The nanobody covered a patch of superoxide dismutase from Pseudomonadota made of two loops, one near the N-terminus and one from mid-chain, and a helical stretch toward the C-terminus. No experiments were done, so every structure and every statement about binding here is a computational prediction.

Target sequence: MPLTLPSLPYDHGALEPFVSATTLKLHHSVHHAGYVDRVNALVRDTNLQGLPLRAIVERSAGDPRQRSLFNNAAQAWNHAFFWRSLHAAGKRNSPSPRLAARIARDLGGQAQLIEQLKSAALSVFGSGWAWLVERDGRLCVETTANADCPITTGAVPGLVIDVWEHAYYLDYQARRADYVSGVLGHLLDWGFAEQNLLAKEAQHA

Starting nanobody, numbered sequentially along the chain: QVQLVESGGALVQPGGSLRLSCAASGFTIKNAVLRWYRQAPGKEREWVAGMADGGKYISYEDSVKGRFTISRDDARNTVYLQMNSLKPEDTAVYYCNVANGVEYWGQGTQVTVSS

Modelled complex:
């Protein structure tokens, strides 16, 4: 079964005025779709055909002969995760008490987490991503360059922000900081973060 | 309680101007996401303009860019939509939308642009 482009969890205008409908439409229907299409082409007639996307990412990671496949598969995975990391503008934008306690314990509180995510996103040289992850039992902020993804190094991703220029340039041009501040201040889906970070202990009961 | 009351809709000739108002009560608009939508006869409701963070973030639907301006008056707790160079295609019921954890809609105000 070929991979399919997942639907956006919201309409194209749902992130306005922080991310334009035009940017979101192009980001999803051209960039994300392109990565999915390239993965399908690259796995055709191989033993990877029909595997779930995450398995393709994990099995192609670290193999130089599969660099093109890894880049496209990880970008497809990263973008699907990114859409789920955001909610429509104007929704409640705070962690649950349970998640807030973990953030306080590991990162010093929500304000400190947001500052660390902003600093991380701005520190990405060129293209990449800034992540809230759990690694070795602690929440932390990490960056990845280009297509790299924390699932290949043993981290559990909770949230991500895309800082490739295609994510913001139509709206913000060189002002990455304004894009990052808008997304981190208004659009993060803490419910999705909680599902990823706090529900993992019960896998096979 | 939250209440949004739109006003300013009227019949105007093509090329004319109108200013729509949306007066909010029950919360301040300062920290809310402020939007205008419109619904033309036989069409789905569409987003027109949005503003957040006191105007740090503003955007417009492509067909109204350069003609419409969203603004706010914090002292009056009111959102505005200045509509210039009006066209028959702008004929619609215009709705104020305000979101601050919960999303609220006004009742709408009719704008008709015709000769």
């Amino acid at each position: 079964m070929p991979l399919t482009l997942p639907s956006l969890p919201y309409d194209h205008g749902a992130l306005e005025p922080f991310v334009s409908a035009t940017t979101l439409k192009l980001h999803h229907s051209v960039h994300h779709a392109g990565y999915v299409d390239r993965v399908n082409a690259l796995v055709r007639d191989t033993n990877l055909q029909g595997l779930p996307l995450r398995a393709i990412v994990e099995r192609s990671a670290g193999d130089p002969r599969q660099r093109s496949l890894f880049n496209n598969a990880a970008q497809a995975w990263n973008h699907a995760f990114f859409w789920r990391s955001l909610h429509a503008a104007g929704k409640r934008n705070s962690p649950s008490p349970r998640l807030a306690a973990r953030i306080a314990r590991d990162l010093g509180g929500q304000a400190q987490l947001i500052e660390q995510l902003k600093s991380a996103a701005l520190s990405v040289f060129g293209s990449g991503w800034a992540w809230l992850v759990e690694r070795d039992g602690r929440l932390c902020v990490e960056t990845t360059a280009n297509a790299d993804c924390p699932i290949t190094t043993g981290a559990v991703p909770g949230l991500v922000i895309d800082v490739w220029e295609h994510a913001y340039y139509l709206d913000y041009q060189a002002r990455r900081a304004d894009y990052v501040s808008g997304v981190l201040g208004h659009l993060l889906d803490w419910g999705f973060a909680e599902q990823n970070l706090l529900a993992k202990e019960a896998q096979h009961a | 309680q939250v209440q949004l009351v739109e006003s300013g809709g009227a019949l105007v000739q093509p090329g004319g101007s109108l200013r729509l108002s949306c007066a909010a009560s029950g919360f301040t608009i300062k920290n809310a996401v402020l939007r205008w939508y419109r619904q033309a006869p036989g069409k789905e409701r569409e987003w027109v303009a949005g503003m957040a963070d006191g105007g740090k973030y503003i955007s417009y639907e492509d067909s109204v860019k350069g003609r419409f301006t969203i603004s706010r008056d914090d002292a009056r707790n009111t959102v505005y939509l200045q509509m210039n160079s009006l066209k028959p295609e702008d004929t619609a019921v215009y709705y104020c939308n305000v979101a601050n954890g919960v999303e609220y809609w006004g009742q709408g105000t009719q704008v008709t642009v015709s000769s």

At the start, the binder's CDR2 lay across the target's E16, P17 and F18 and reached its helical residues Y172, D178, G182 and H186. CDR1 and CDR3 met the target loop at A89 and G90. Each candidate carried mutations in the binder and was compared with the parent sequence, the best design up to that point.

The first candidate combined V to L at position 33, in CDR1, with N to R at position 100, in CDR3, and was predicted to bind more tightly. V33 had rested on the target's A89 and G90, whereas the longer leucine bridged A89 and P17, a plausible nonpolar fit between the two loops. Binder A52 lost its contact with P17. R100 grazed target G90, as the asparagine had, and also R92. Neither mutation could be credited alone, and both were carried forward.

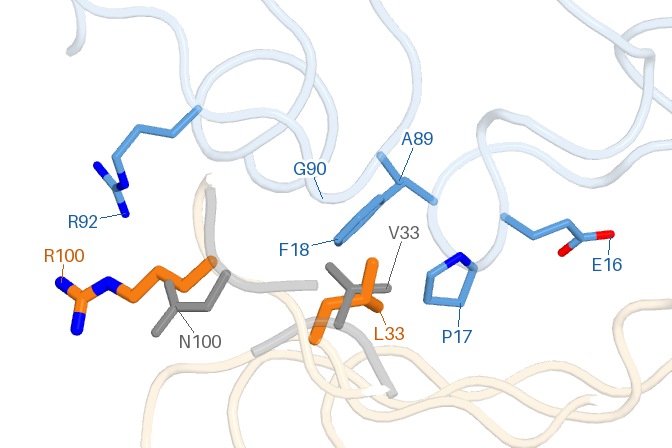
V to L at 33 and N to R at 100 near target P17, A89, G90 and R92, with old side chains gray, new ones orange and target residues blue. In every panel, a dashed line is a polar contact in that particular model; the description keeps to bonds found in a majority of the models.

With Y to L at position 57, in CDR2, computed binding went down sharply. The tyrosine had lain against the target's P17, F18, Y172, D178 and G182 and hydrogen-bonded to the backbone of the last two. Leucine is shorter and has neither ring nor hydroxyl, so it probably could not span this site. The model found no reliable placement for the binder.

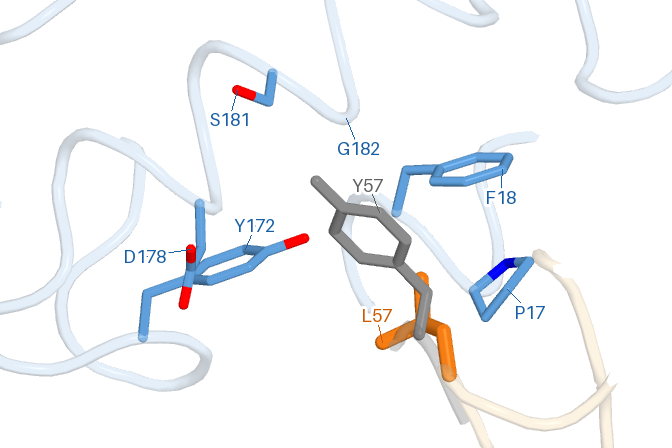
Y to L at 57, with target P17, F18, Y172, D178 and G182.

Pairing Y to K at position 57 with S to P at position 59 made the nanobody far less likely to bind, by the model, and left its position uncertain. Lysine replaced the ring with a flexible, charged chain. S59, also in CDR2, had hydrogen-bonded to target E16 and touched P17, and proline has no donor for that bond. Either loss could have been responsible.

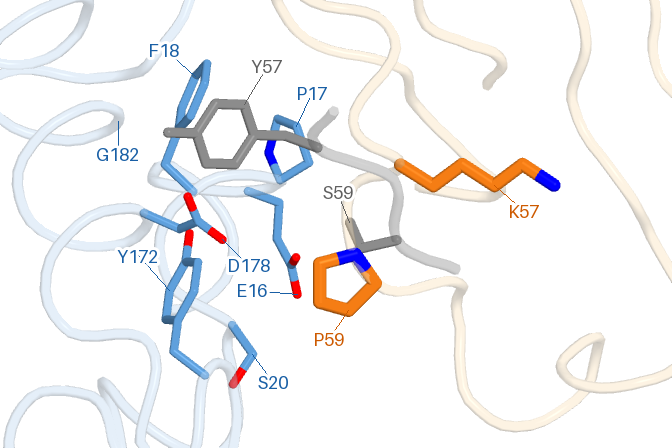
Y to K at 57 and S to P at 59, overlaid on the parent pose near target E16, P17, F18 and Y172.

Predicted affinity was much lower for D to R at position 53 together with Y to F at position 57, and no dependable complex emerged. D53, in CDR2, had hydrogen-bonded to target H186, and arginine reversed its charge and added bulk. Phenylalanine kept the ring at 57 but lacked the hydroxyl, whose importance this pair could not isolate.

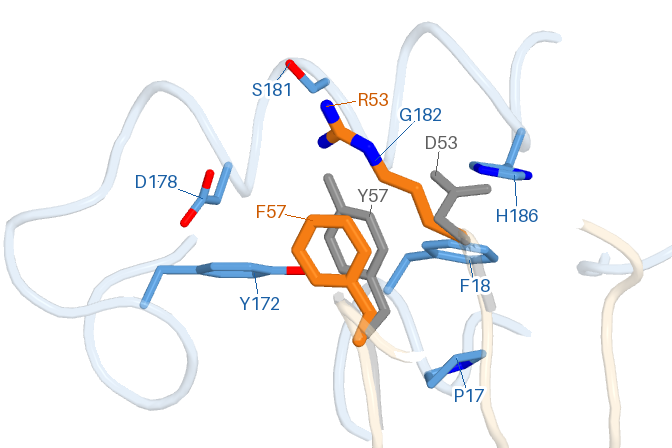
D to R at 53 and Y to F at 57, overlaid on the parent pose near target F18, D178, G182 and H186.

After R to H at position 35, in CDR1, the nanobody was predicted to bind far more weakly, with no settled pose. R35 only brushed target A89 in the parent sequence, which hardly explained so large a drop. It had hydrogen-bonded to the A89 backbone in the starting design, however, and histidine may have been too short to reach.

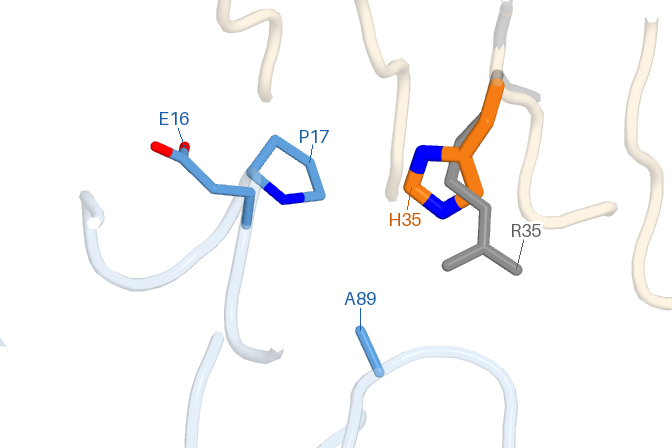
R to H at 35, overlaid on the parent pose near target E16, P17 and A89.

Computed binding went up with R to D at position 100. Both side chains made only glancing contact with the target's G90 and R92, so the contacts did not account for the gain. A negative charge may have suited a target loop bearing K91 and R92 better than another positive one. D100 joined L33 in the parent sequence.

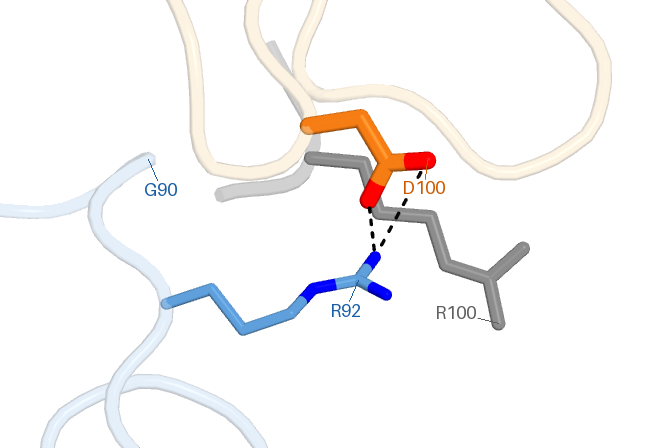
R to D at 100, with target G90 and R92.

A candidate with L to V at position 33 and S to A at position 59 had much lower predicted affinity. The restored valine sat on the target's A89 and G90 again and no longer reached P17. Alanine still touched P17 but, lacking a hydroxyl, lost the hydrogen bond to target E16. Both mutations loosened the hold on the same loop, and their effects could not be separated.

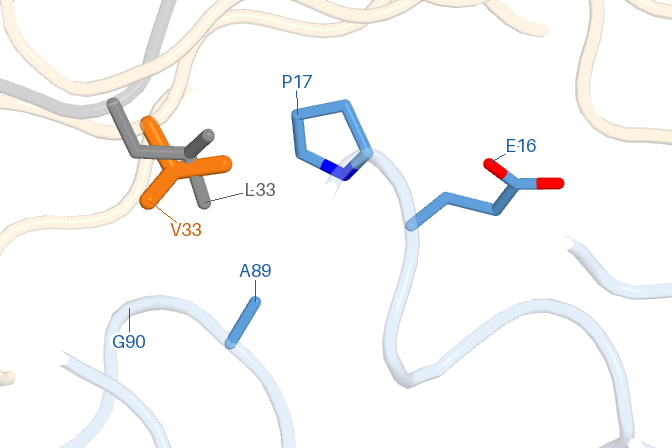
L to V at 33, with target E16, P17, A89 and G90.

Mutating I to V at position 58 and S to Y at position 59 sent computed binding steeply down, and the binder could not be placed with confidence. I58, in CDR2, had only skimmed target P17. The likelier cause was a large ring crowding the spot where serine had bonded to target E16, though neither mutation was tried alone.

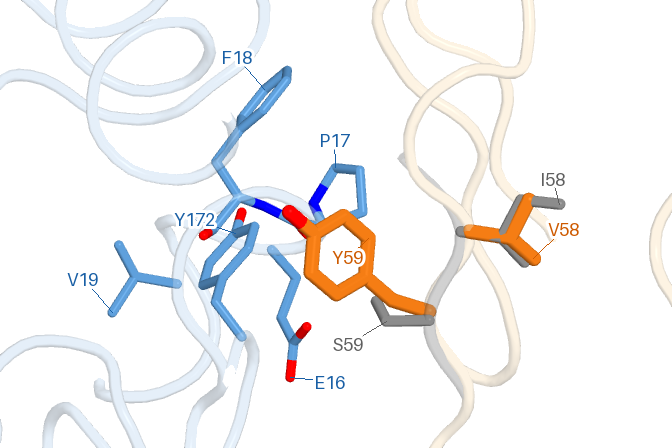
I to V at 58 and S to Y at 59, overlaid on the parent pose near target E16, P17 and F18.

The candidate with Y to I at position 57 was far less likely to bind, by the model, which gave it no trustworthy pose. Like leucine, isoleucine offered a branched aliphatic chain in place of the tyrosine's flat ring and polar tip. Hydrophobicity alone was apparently insufficient between the target's F18, Y172 and G182.

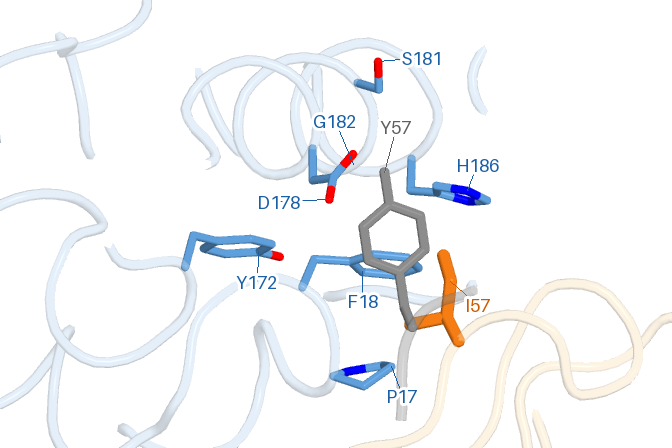
Y to I at 57, with target P17, F18, Y172, D178 and G182.

For G to W at position 50 plus Y to K at position 57, predicted affinity was again far lower and the pose unresolved. G50, in CDR2, had lain just within reach of target P17, where there may have been no room for tryptophan. Losing the tyrosine's packing and hydrogen bonds could have been enough by itself.

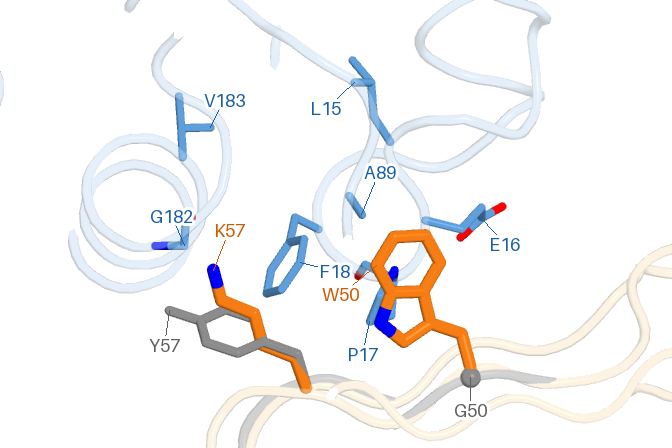
G to W at 50 and Y to K at 57, overlaid on the parent pose near target P17, F18 and G182.

With G to K at position 54 and S to N at position 59, the nanobody was predicted to bind more tightly. Position 54, in CDR2, made no lasting target contact as either residue. Asparagine, a compact hydrogen-bond donor like serine, preserved the bond to target E16 and the contact with P17. Binder K56 lost its salt bridge to target D178, so the contacts offered no clear reason for the improvement. Both mutations entered the parent sequence.

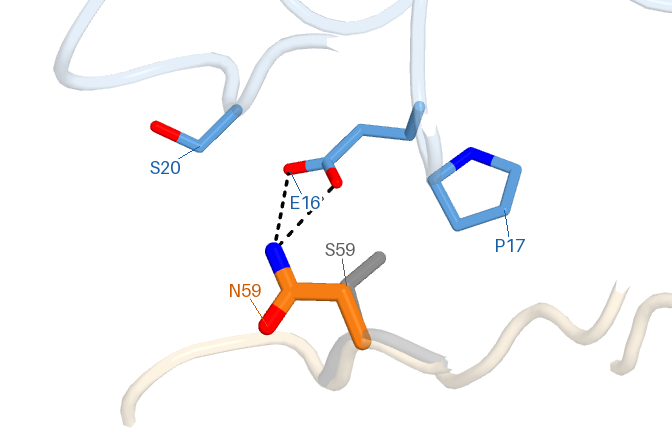
S to N at 59, with target E16, P17 and S20.

Y to H at position 57 brought computed binding down a long way. Histidine still met the target's F18, Y172 and G182 and kept the backbone hydrogen bonds to D178 and G182, while binder L33 gained a contact with F18. The smaller, more polar ring no longer packed against P17 or D178, however, suggesting that the site needed filling as well as hydrogen bonding.

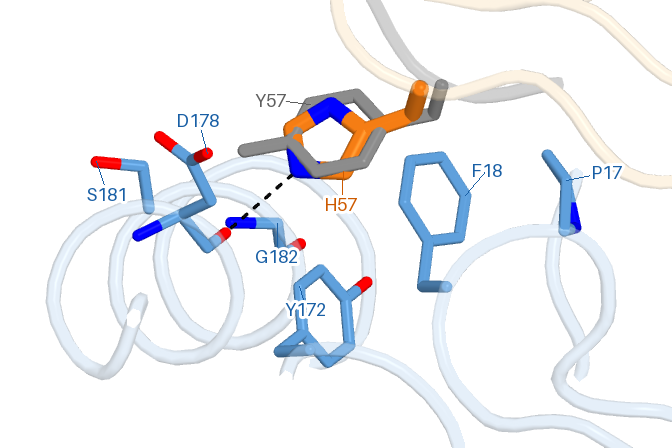
Y to H at 57, with target P17, F18, Y172, D178 and G182.

The nanobody with A to G at position 52, in CDR2, was predicted to bind much more weakly. The alanine's methyl group had rested against target F18. With glycine the binder adopted a different pose, in which this position merely grazed target E16. Losing a small nonpolar contact, adding backbone flexibility, or both may have unseated the loop.

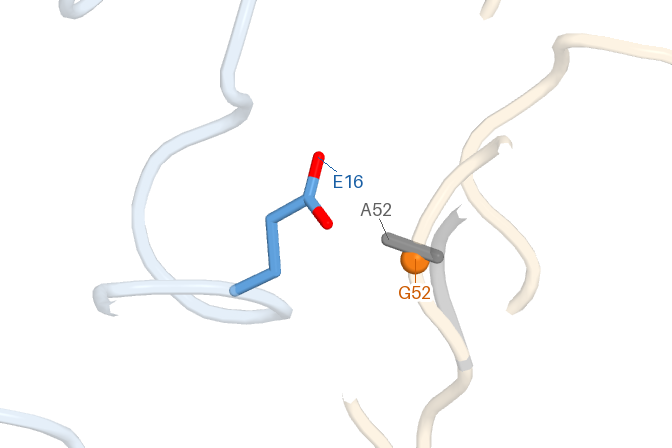
A to G at 52, with the old binder overlaid on the new pose near target E16.

G to P at position 50, combined with Y to N at position 57, gave far lower predicted affinity and no credible placement. Proline may have distorted the binder's backbone next to target P17. Asparagine can hydrogen-bond but was probably too small to cover the target's F18 and Y172 as tyrosine had. The two effects were confounded.

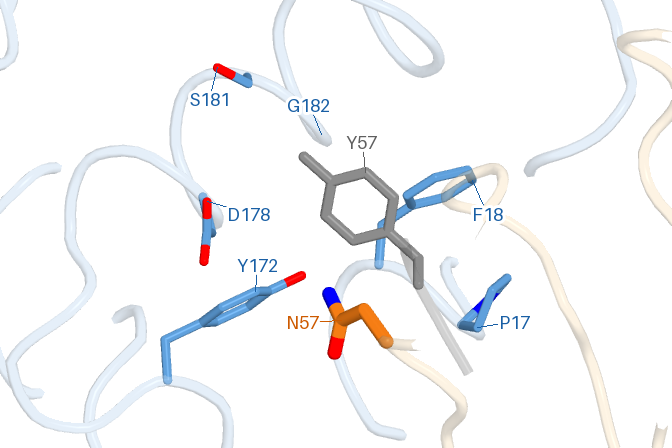
Y to N at 57, overlaid on the parent pose near target P17, F18, Y172 and G182.

A candidate carrying G to V at position 50 and D to H at position 53 was much less likely to bind, by the model, and its pose was uncertain. Valine added bulk near target P17, and histidine removed the carboxylate that had touched and hydrogen-bonded to target H186. Y57 was intact, so at least one of these mutations was poorly tolerated.

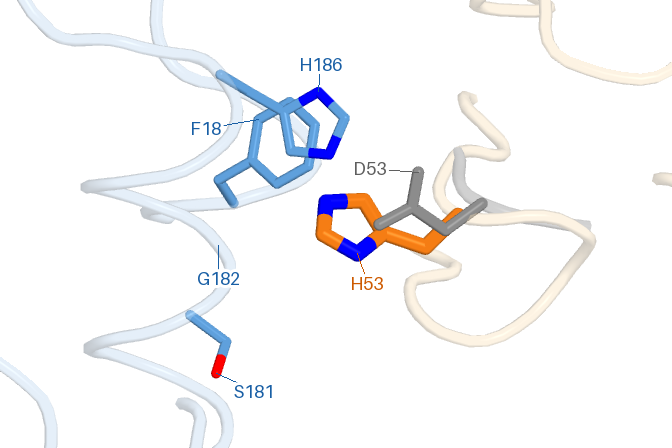
D to H at 53, overlaid on the parent pose near target F18, G182 and H186.

The best design overall carried L33, K54, N59 and D100. It was predicted to bind far more tightly than the starting nanobody, with a confidently modelled interface.

Final sequence: QVQLVESGGALVQPGGSLRLSCAASGFTIKNALLRWYRQAPGKEREWVAGMADKGKYINYEDSVKGRFTISRDDARNTVYLQMNSLKPEDTAVYYCNVADGVEYWGQGTQVTVSS

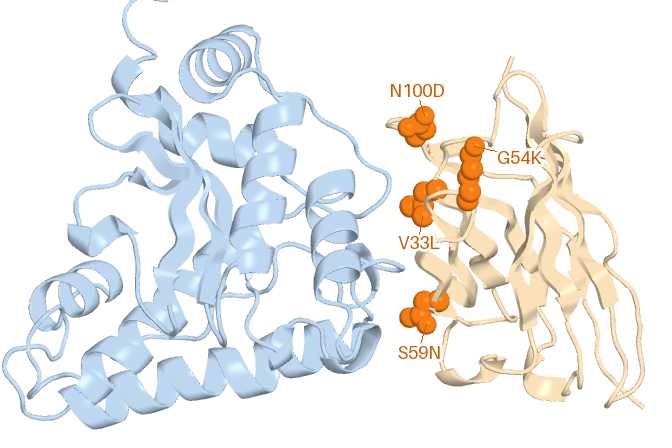
The whole final complex, with the target pale blue, the binder pale orange and side chains that differ from the start as orange spheres.

On this target, the predictions favored a binder anchored by Y57, whose ring and hydroxyl suited the site formed by target P17, F18, Y172, D178 and G182. Around it they favored a small nonpolar A52 against target F18 and a long R35 reaching the target's A89 backbone. Evidence from paired mutations also pointed to leucine at 33 bridging target P17 and A89, a compact donor such as asparagine or serine at 59 for target E16, and aspartate at 53 for target H186. Binder W47 lay against target E16, and A99 and the G101 backbone held target G90, but these were never varied.

Near the target's K91 and R92, the predictions preferred aspartate to arginine at binder position 100. They argued against aliphatic or smaller residues at 57, glycine at 52 and histidine at 35. Less certainly, since those mutations never came alone, they discouraged replacing G50, putting arginine or histidine at 53, and putting alanine, proline or tyrosine at 59.